# A minibinder against a Leptospira nuclear transport factor 2 family protein

The target is a nuclear transport factor 2 family protein from Leptospira. Its binding site is a largely hydrophobic stretch of β-sheet, bordered by a helix and by loops that carry charged side chains.

Target sequence: MVTDQMNIEGKKKSLEKEFLSIMKNIDERNISEVESKFHNEYADSVYIKGSESVFSSNNSNYIQSLRDGKIGGVRRDVQIHSVDFLDRFGFVLAALESNVMKFQSMYTFYLDQADWKLIKAVVVAEKK

Starting binder, 63 residues with three helices: SVDEVLDELLEEFGAAGDPFMRGQVEQFVANENEARKRKGKPPLSDAEVREAAEDVLYAIMYN

Modelled complex:
Amino acid sequence: MVTDQMNIEGKKKSLEKEFLSIMKNIDERNISEVESKFHNEYADSVYIKGSESVFSSNNSNYIQSLRDGKIGGVRRDVQIHSVDFLDRFGFVLAALESNVMKFQSMYTFYLDQADWKLIKAVVVAEKK
Amino acid sequence: SVDEVLDELLEEFGAAGDPFMRGQVEQFVANENEARKRKGKPPLSDAEVREAAEDVLYAIMYN
């Protein structure tokens, strides 16, 4: 929960907690928990290191792939590198690593009535 | 052929008959070939298509 009176350090801790929670719920395929924290306008862009192009998905496609068991269900180590804010937006720069893939990602959250909702991701992906 | 390569790979990943996964792989390969064409390079070989498609599927499924 984030309130108008919460200082920057408290906002940072709230966002870090929400980010780690969403990542854990994806890894555990807790679909209702993940869906409740994805913004309807969620979109991502993924660049595979060494390629020429970017590909994208959206809220419905990501959540459906999670329901179908095609995303998620794999434990990933998460390292938060930084957290920054621009008004109602919070940004988390993080590394996520499984035994197969490494990701360097910037996640954008939107503060919707005291709830952080994931609204954008830009991702650099690399096979290990 | 490219279609046969993609059919085999999608089956290996449990995504045979998944229009989203196939569409993502097809669009990525098309975009890579477009970029190569602009640089005066030949299109991806069947082996390179398989490698590129595998990379996309891993990037989606582990994200």

All structures and binding changes here come from computational prediction, and none has been measured.

Binder helices 2 and 3 lie across target I48 and F55, and the end of helix 3 reaches target V100, M101 and F103. Target E52, K70 and K127 stand around the rim. Each design is made from the parent, meaning the best design so far, and is compared with it.

## The C-terminus and the contact helices

N63->H gives a predicted interface far worse than the parent's. The binder's terminal asparagine rests on target F103 and hydrogen-bonds through its backbone to target Y62. Histidine keeps both contacts, adds packing on target V46 and Y62, and bonds to target D44 and R76. These gains leave the decline unexplained, and the starting design remains the parent.

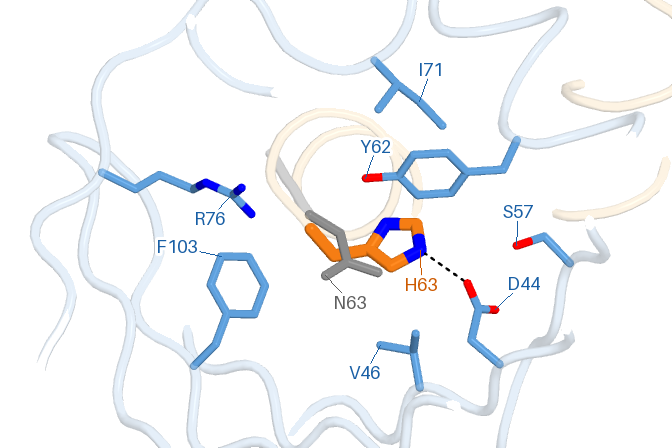
N63->H near target D44, Y62, R76 and F103, with the old side chain in gray, the new one in orange and target residues in blue. Here and below, any dashes link polar atoms that lie close in one sampled model; a bond that most other predictions lack is treated as absent in the text.

Here F20->L/M21->K/A35->V sharply lowers predicted binding. In the parent's helix 2, F20 lies against target S57 and N61, M21 against target K70, and A35 against target E52. The variant cannot be placed reliably on the target, so its contacts are unknown. Losing an aromatic ring or putting a lysine beside target K70 could each hurt, but the substitutions cannot be separated.

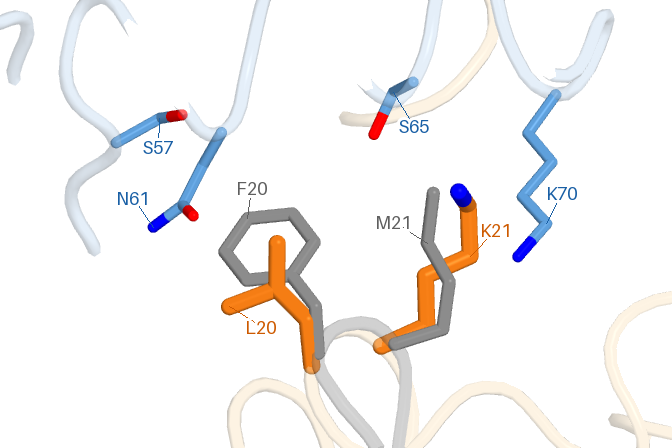
F20->L/M21->K with target S57, N61, S65 and K70.

The modelled affinity of E54->S/V56->A/N63->Q is much lower than the parent's. On helix 3, serine gives up the salt bridge to target K127, and alanine hardly reaches target I48 and F55, where valine was packed. Glutamine still meets target F103, but its backbone bonds to target R76 in place of target Y62. Thinner hydrophobic packing and the altered terminus are both plausible causes.

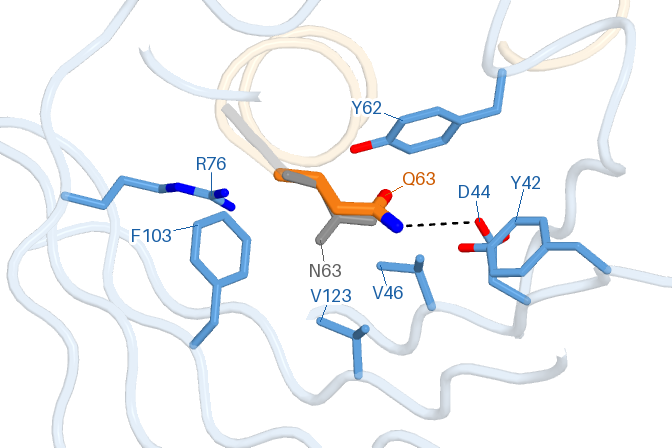
N63->Q among target D44, Y62, R76 and F103.

## The sheet around target I48 and F55

With Q24->T, the binder's predicted grip tightens. The glutamine on helix 2 hydrogen-bonds to the backbone of target S56, whereas threonine packs against target F55. Its short, branched side chain offers a methyl group, which probably suits this aromatic surface better than a flexible amide does. Although binder F28 loses its contact with target I48, this design becomes the parent.

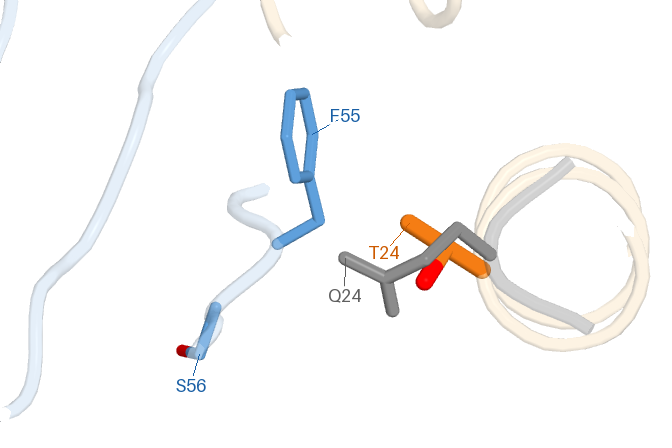
Q24->T beside target F55 and S56.

D55->N leaves computed binding about unchanged. The aspartate on helix 3 packs against target I48 and forms a salt bridge with target K127. Asparagine, similar in shape but neutral, keeps only the packing, while binder F28 and E32 gain contacts with target S53. The charge seems dispensable, perhaps because binder E54 can pair with the same lysine. The parent retains D55.

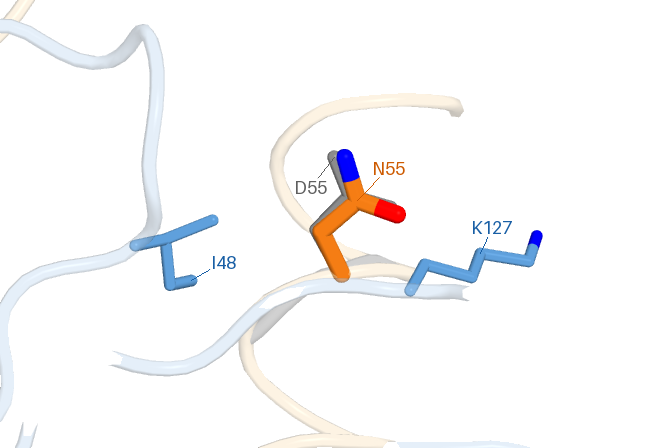
D55->N with target I48 and K127.

## Between target K70 and K127

For P19->K/M21->F/M61->Q, the predicted interface is about as good as the parent's. On helix 2, position 19 makes no lasting contact either way, and phenylalanine leans on target K70 as methionine did. On helix 3, M61 only grazes the target loop from K70 to G72, whereas Q61 hydrogen-bonds to the backbone of both those residues. Elsewhere, packing is gained on target I48 and S98 and lost on target I71. The effects may offset one another, and none of the substitutions is kept.

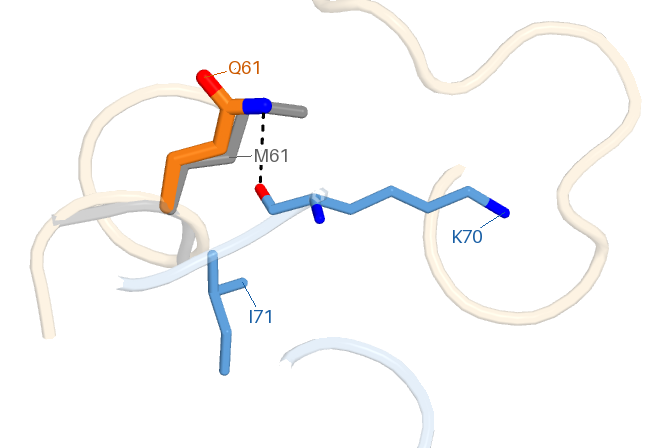
M61->Q beside target K70 and I71.

Here K39->Q/A53->G/Y58->L raises predicted binding. On helix 2, glutamine replaces the salt bridge to target E52 with a hydrogen bond. On helix 3, position 53 stays out of steady contact, and leucine covers target V100, M101 and K127 as tyrosine did. Binder F28 also gains packing on target I48 and S53, and the backbone of binder E32 bonds to target S53. The helices may seat better as a whole, though no single substitution can take the credit. All three join T24 in the new parent.

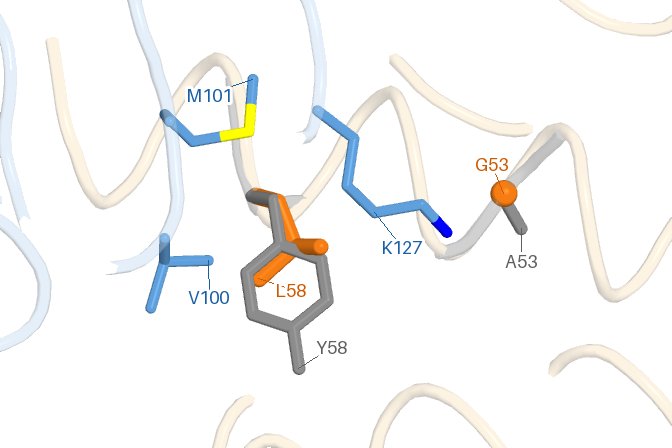
Y58->L/A53->G with target V100, M101 and K127.

The L58->I variant's modelled affinity is lower than the parent's. Leucine spans target V100, M101 and K127, but isoleucine holds only M101, and binder F28, D55 and V56 all lose their packing on target I48. The two side chains are equal in size, so shape is the likely cause: branching next to the backbone may shorten the reach and disturb how the helix sits. L58 stays.

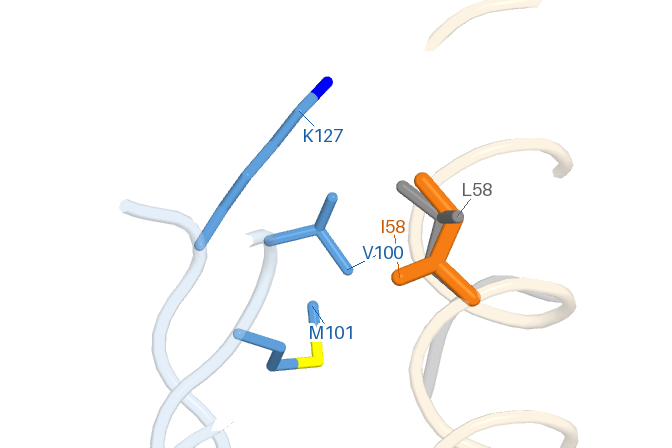
L58->I against target V100, M101 and K127.

With M61->Q alone, the predicted grip loosens. Methionine's light touch on the target loop gives way to a hydrogen bond between the binder's backbone and that of target G72, while binder L58 loses contact with target K127. The new bond does not use the glutamine side chain, and it apparently fails to make up for what is lost in this parent.

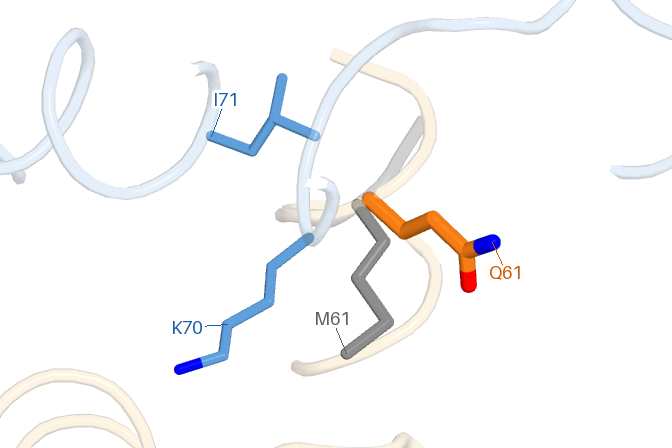
M61->Q next to target K70 and I71.

M21->F/S45->D/M61->Q weakens computed binding. Phenylalanine keeps methionine's contact with target K70 and extends to target S65, while loop position 45 has no steady contact before or after. Q61 makes the backbone bond to target G72, and binder I60 comes off target I71. M61->Q is unfavorable by itself in this parent, and its companions do not rescue it.

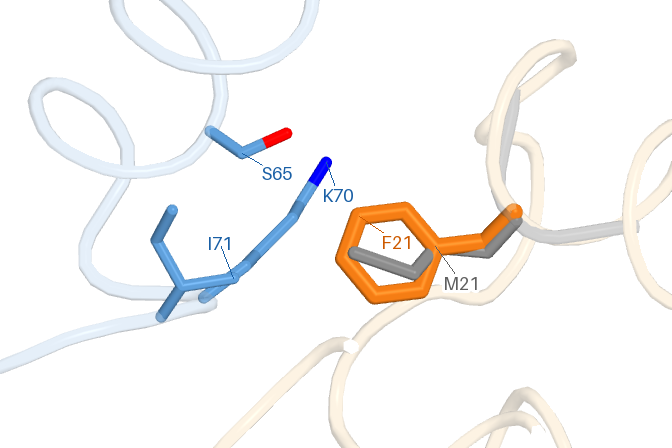
M21->F with target S65, K70 and I71.

The interface predicted for M61->I is worse than the parent's. Like methionine, isoleucine only brushes target K70, I71 and G72, but the neighboring binder I60 loses its packing on target I71. Hydrophobicity alone is evidently not enough at position 61. A side chain that is both nonpolar and unbranched may fit best beside this loop, and the parent keeps methionine.

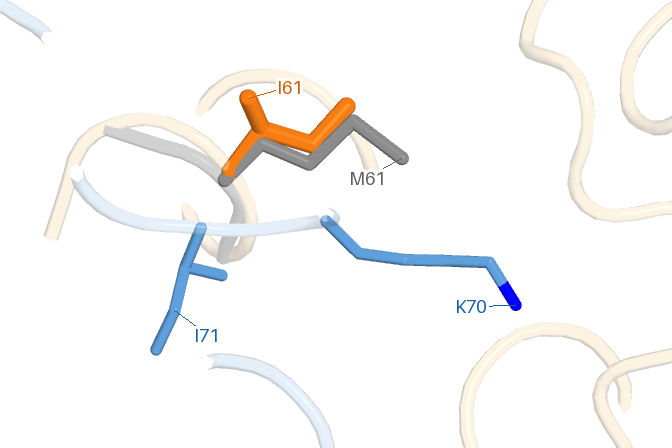
M61->I beside target K70 and I71.

## The binder's loops and the rim at target K70

Here G14->Q greatly lowers predicted binding. The glycine, in the loop after helix 1, just skims target K70, and glutamine finds no stable partner. Binder D18 loses its packing and salt bridge with that lysine, which now meets binder P19. Neither a new salt bridge from binder K41 to target E52 nor the separation of binder D18 from the like-charged target D68 compensates. Glycine probably permits a loop conformation that holds D18 in place.

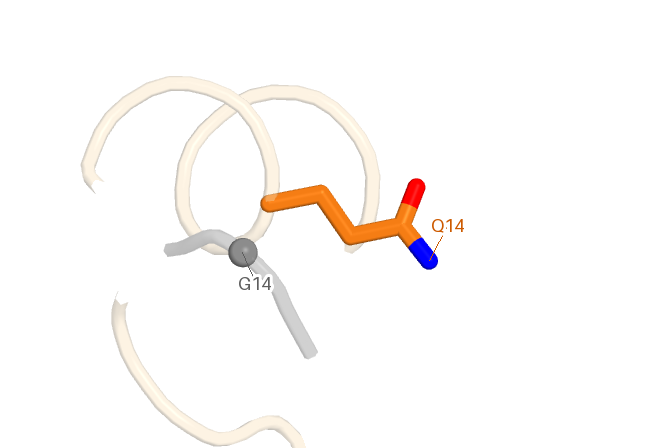
G14->Q, with the old binder laid onto the new pose and no target residue close enough to be drawn.

The expected affinity of D3->Q/A15->L/M61->Q falls below the parent's. Position 3 on helix 1 has no steady target contact in either form. Leucine in the loop packs on target K70, which alanine scarcely reached, and Q61 bonds to target G72 through its backbone. However, binder F28, A59 and I60 lose contact with target I48, F55 and I71 respectively. Gaining at the rim while losing central packing looks like a poor exchange.

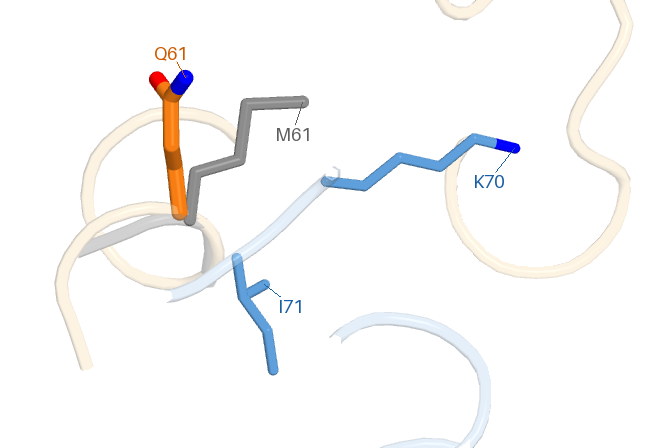
M61->Q with target K70 and I71.

With A15->L/S45->D/M61->Q, the modelled grip loosens. L15 again settles on target K70, Q61 makes its backbone bond to target G72, and D45 finds no partner. Binder A59 leaves target F55, and binder E32 loses its backbone bond to target S53. The decline could come from M61->Q alone, so it says little about the other two substitutions.

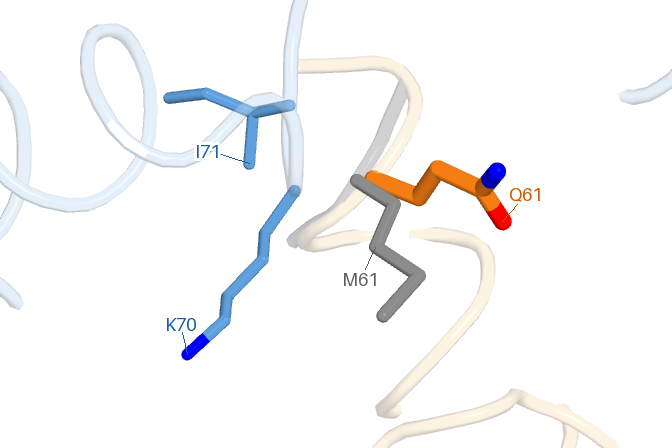
M61->Q near target K70 and I71.

M21->F/Q27->G/M61->Q is predicted to weaken binding. F21 adds target S65 to the existing K70 contact, and Q61 forms the backbone bond to target G72, but binder A59 and I60 lose their packing on target F55 and I71. Position 27 has no regular contact before or after. Glycine there might make helix 2 less stable, though this design does not isolate that effect. The parent is unchanged.

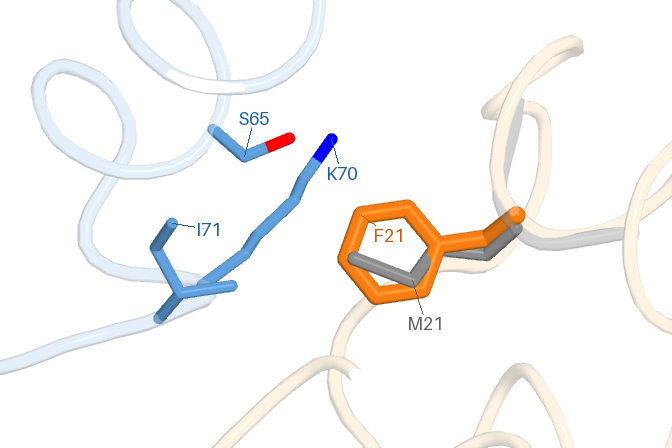
M21->F beside target S65, K70 and I71.

## Helix 3 across the sheet

Y62->K in the binder gives a far worse predicted interface than the parent's. The tyrosine sits among target V74, V100, M101 and F103, whereas lysine makes only glancing contact with target V74, S98 and V100. Contacts from helix 2 to target K70 and S53 are also lost. This hydrophobic pocket probably needs the broad ring, and a charged amine would be costly to bury there.

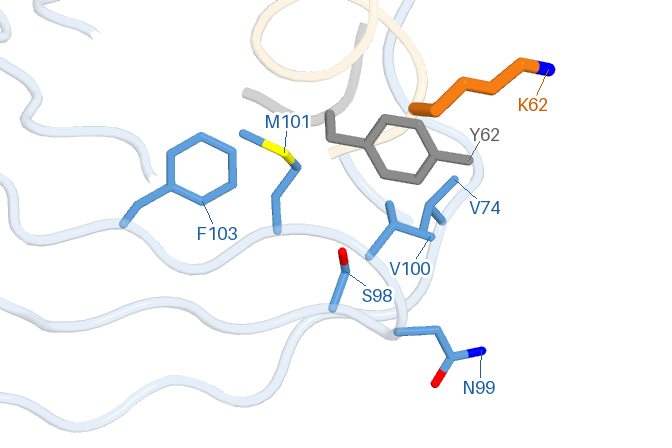
Binder Y62->K among target V74, V100, M101 and F103.

Here F28->M/D55->R/I60->L lowers computed binding steeply, and the binder shifts on the target. Binder F28 covers target I48, S51, S53 and F55, but methionine holds none of them. Arginine loses the aspartate's contacts with target I48 and K127, and position 60 moves from target F55 and I71 to target I48 and M101. Loss of the ring and repulsion from target K127 are both reasonable suspects, though neither is tested alone.

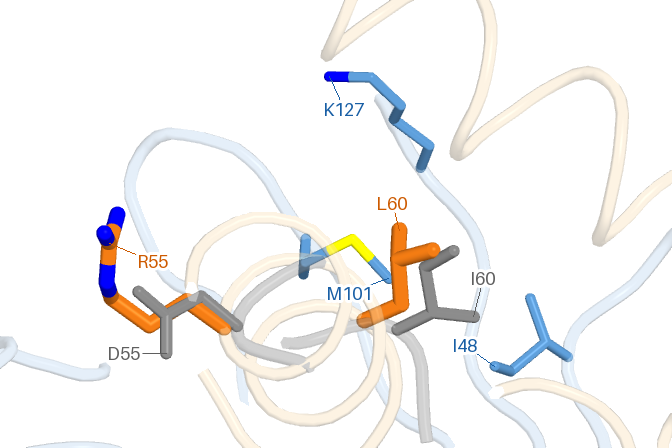
I60->L/D55->R with target I48, M101 and K127, the old binder laid onto the new pose.

The modelled affinity of L6->I/S45->D/M61->Q is lower than the parent's. Position 6 in helix 1 and loop position 45 make no steady target contact before or after. Q61 trades methionine's light touch for the backbone bond to target G72. The contacts do not explain the decline, but it agrees with the result for M61->Q alone.

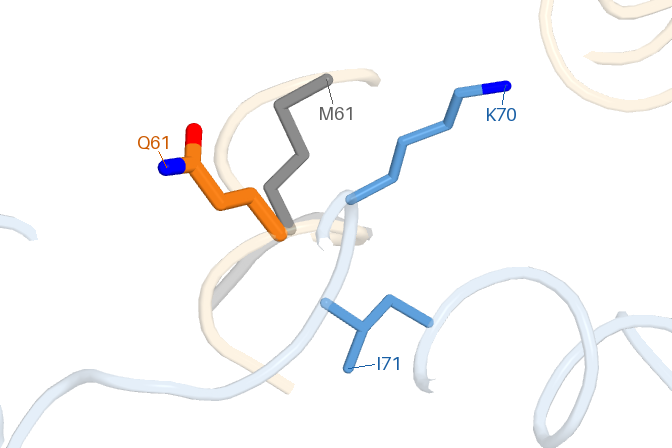
M61->Q alongside target K70 and I71.

With E54->I, the predicted grip neither tightens nor loosens appreciably. Glutamate forms a salt bridge with target K127, while isoleucine makes no lasting contact. As with D55->N, one of the two neighboring acids seems expendable while the other is present. This also hints that losing the bridge was not the main problem in E54->S/V56->A/N63->Q. The parent keeps E54.

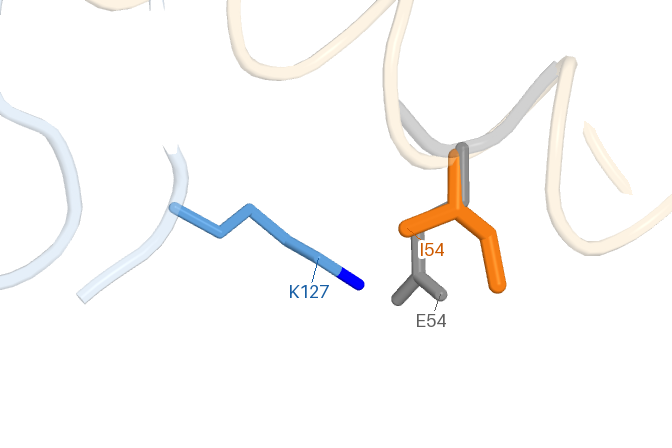
E54->I beside target K127.

## The whole interface

The best design carries Q24->T/K39->Q/A53->G/Y58->L. It is predicted to bind far better than the starting design, and its interface is modelled with confidence.

Final sequence: SVDEVLDELLEEFGAAGDPFMRGTVEQFVANENEARKRQGKPPLSDAEVREAGEDVLLAIMYN

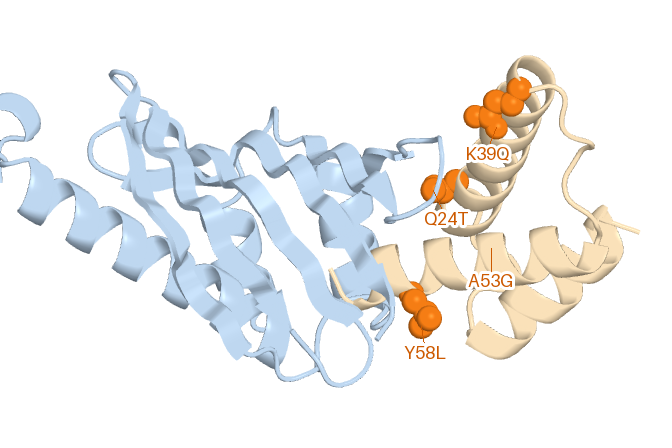
The final complex, with the target in pale blue, the binder in pale orange and the side chains that differ from the start as orange spheres.

The predictions favor close nonpolar packing across the target's sheet. Binder T24, F28, V56, A59 and I60 cover the patch around target I48 and F55, with threonine preferred to glutamine at position 24. Toward target V100 and M101, the binder does better with leucine than isoleucine at 58, and far better with aromatic tyrosine than lysine at 62.

At the rim, the favored design uses binder E32 and Q39 to hydrogen-bond with the target loop at E52 and S53, and binder D18 to pair with target K70. Binder E54 and D55 both face target K127, and either charge can be removed singly at little predicted cost. The predictions also favor keeping binder G14, M61 and N63, despite their modest contacts.

They disfavor a charge in the hydrophobic pocket and combinations that thin out the central packing. An added hydrogen bond or rim contact is not enough reason to accept a substitution, since several designs gain one and are still predicted to bind less well.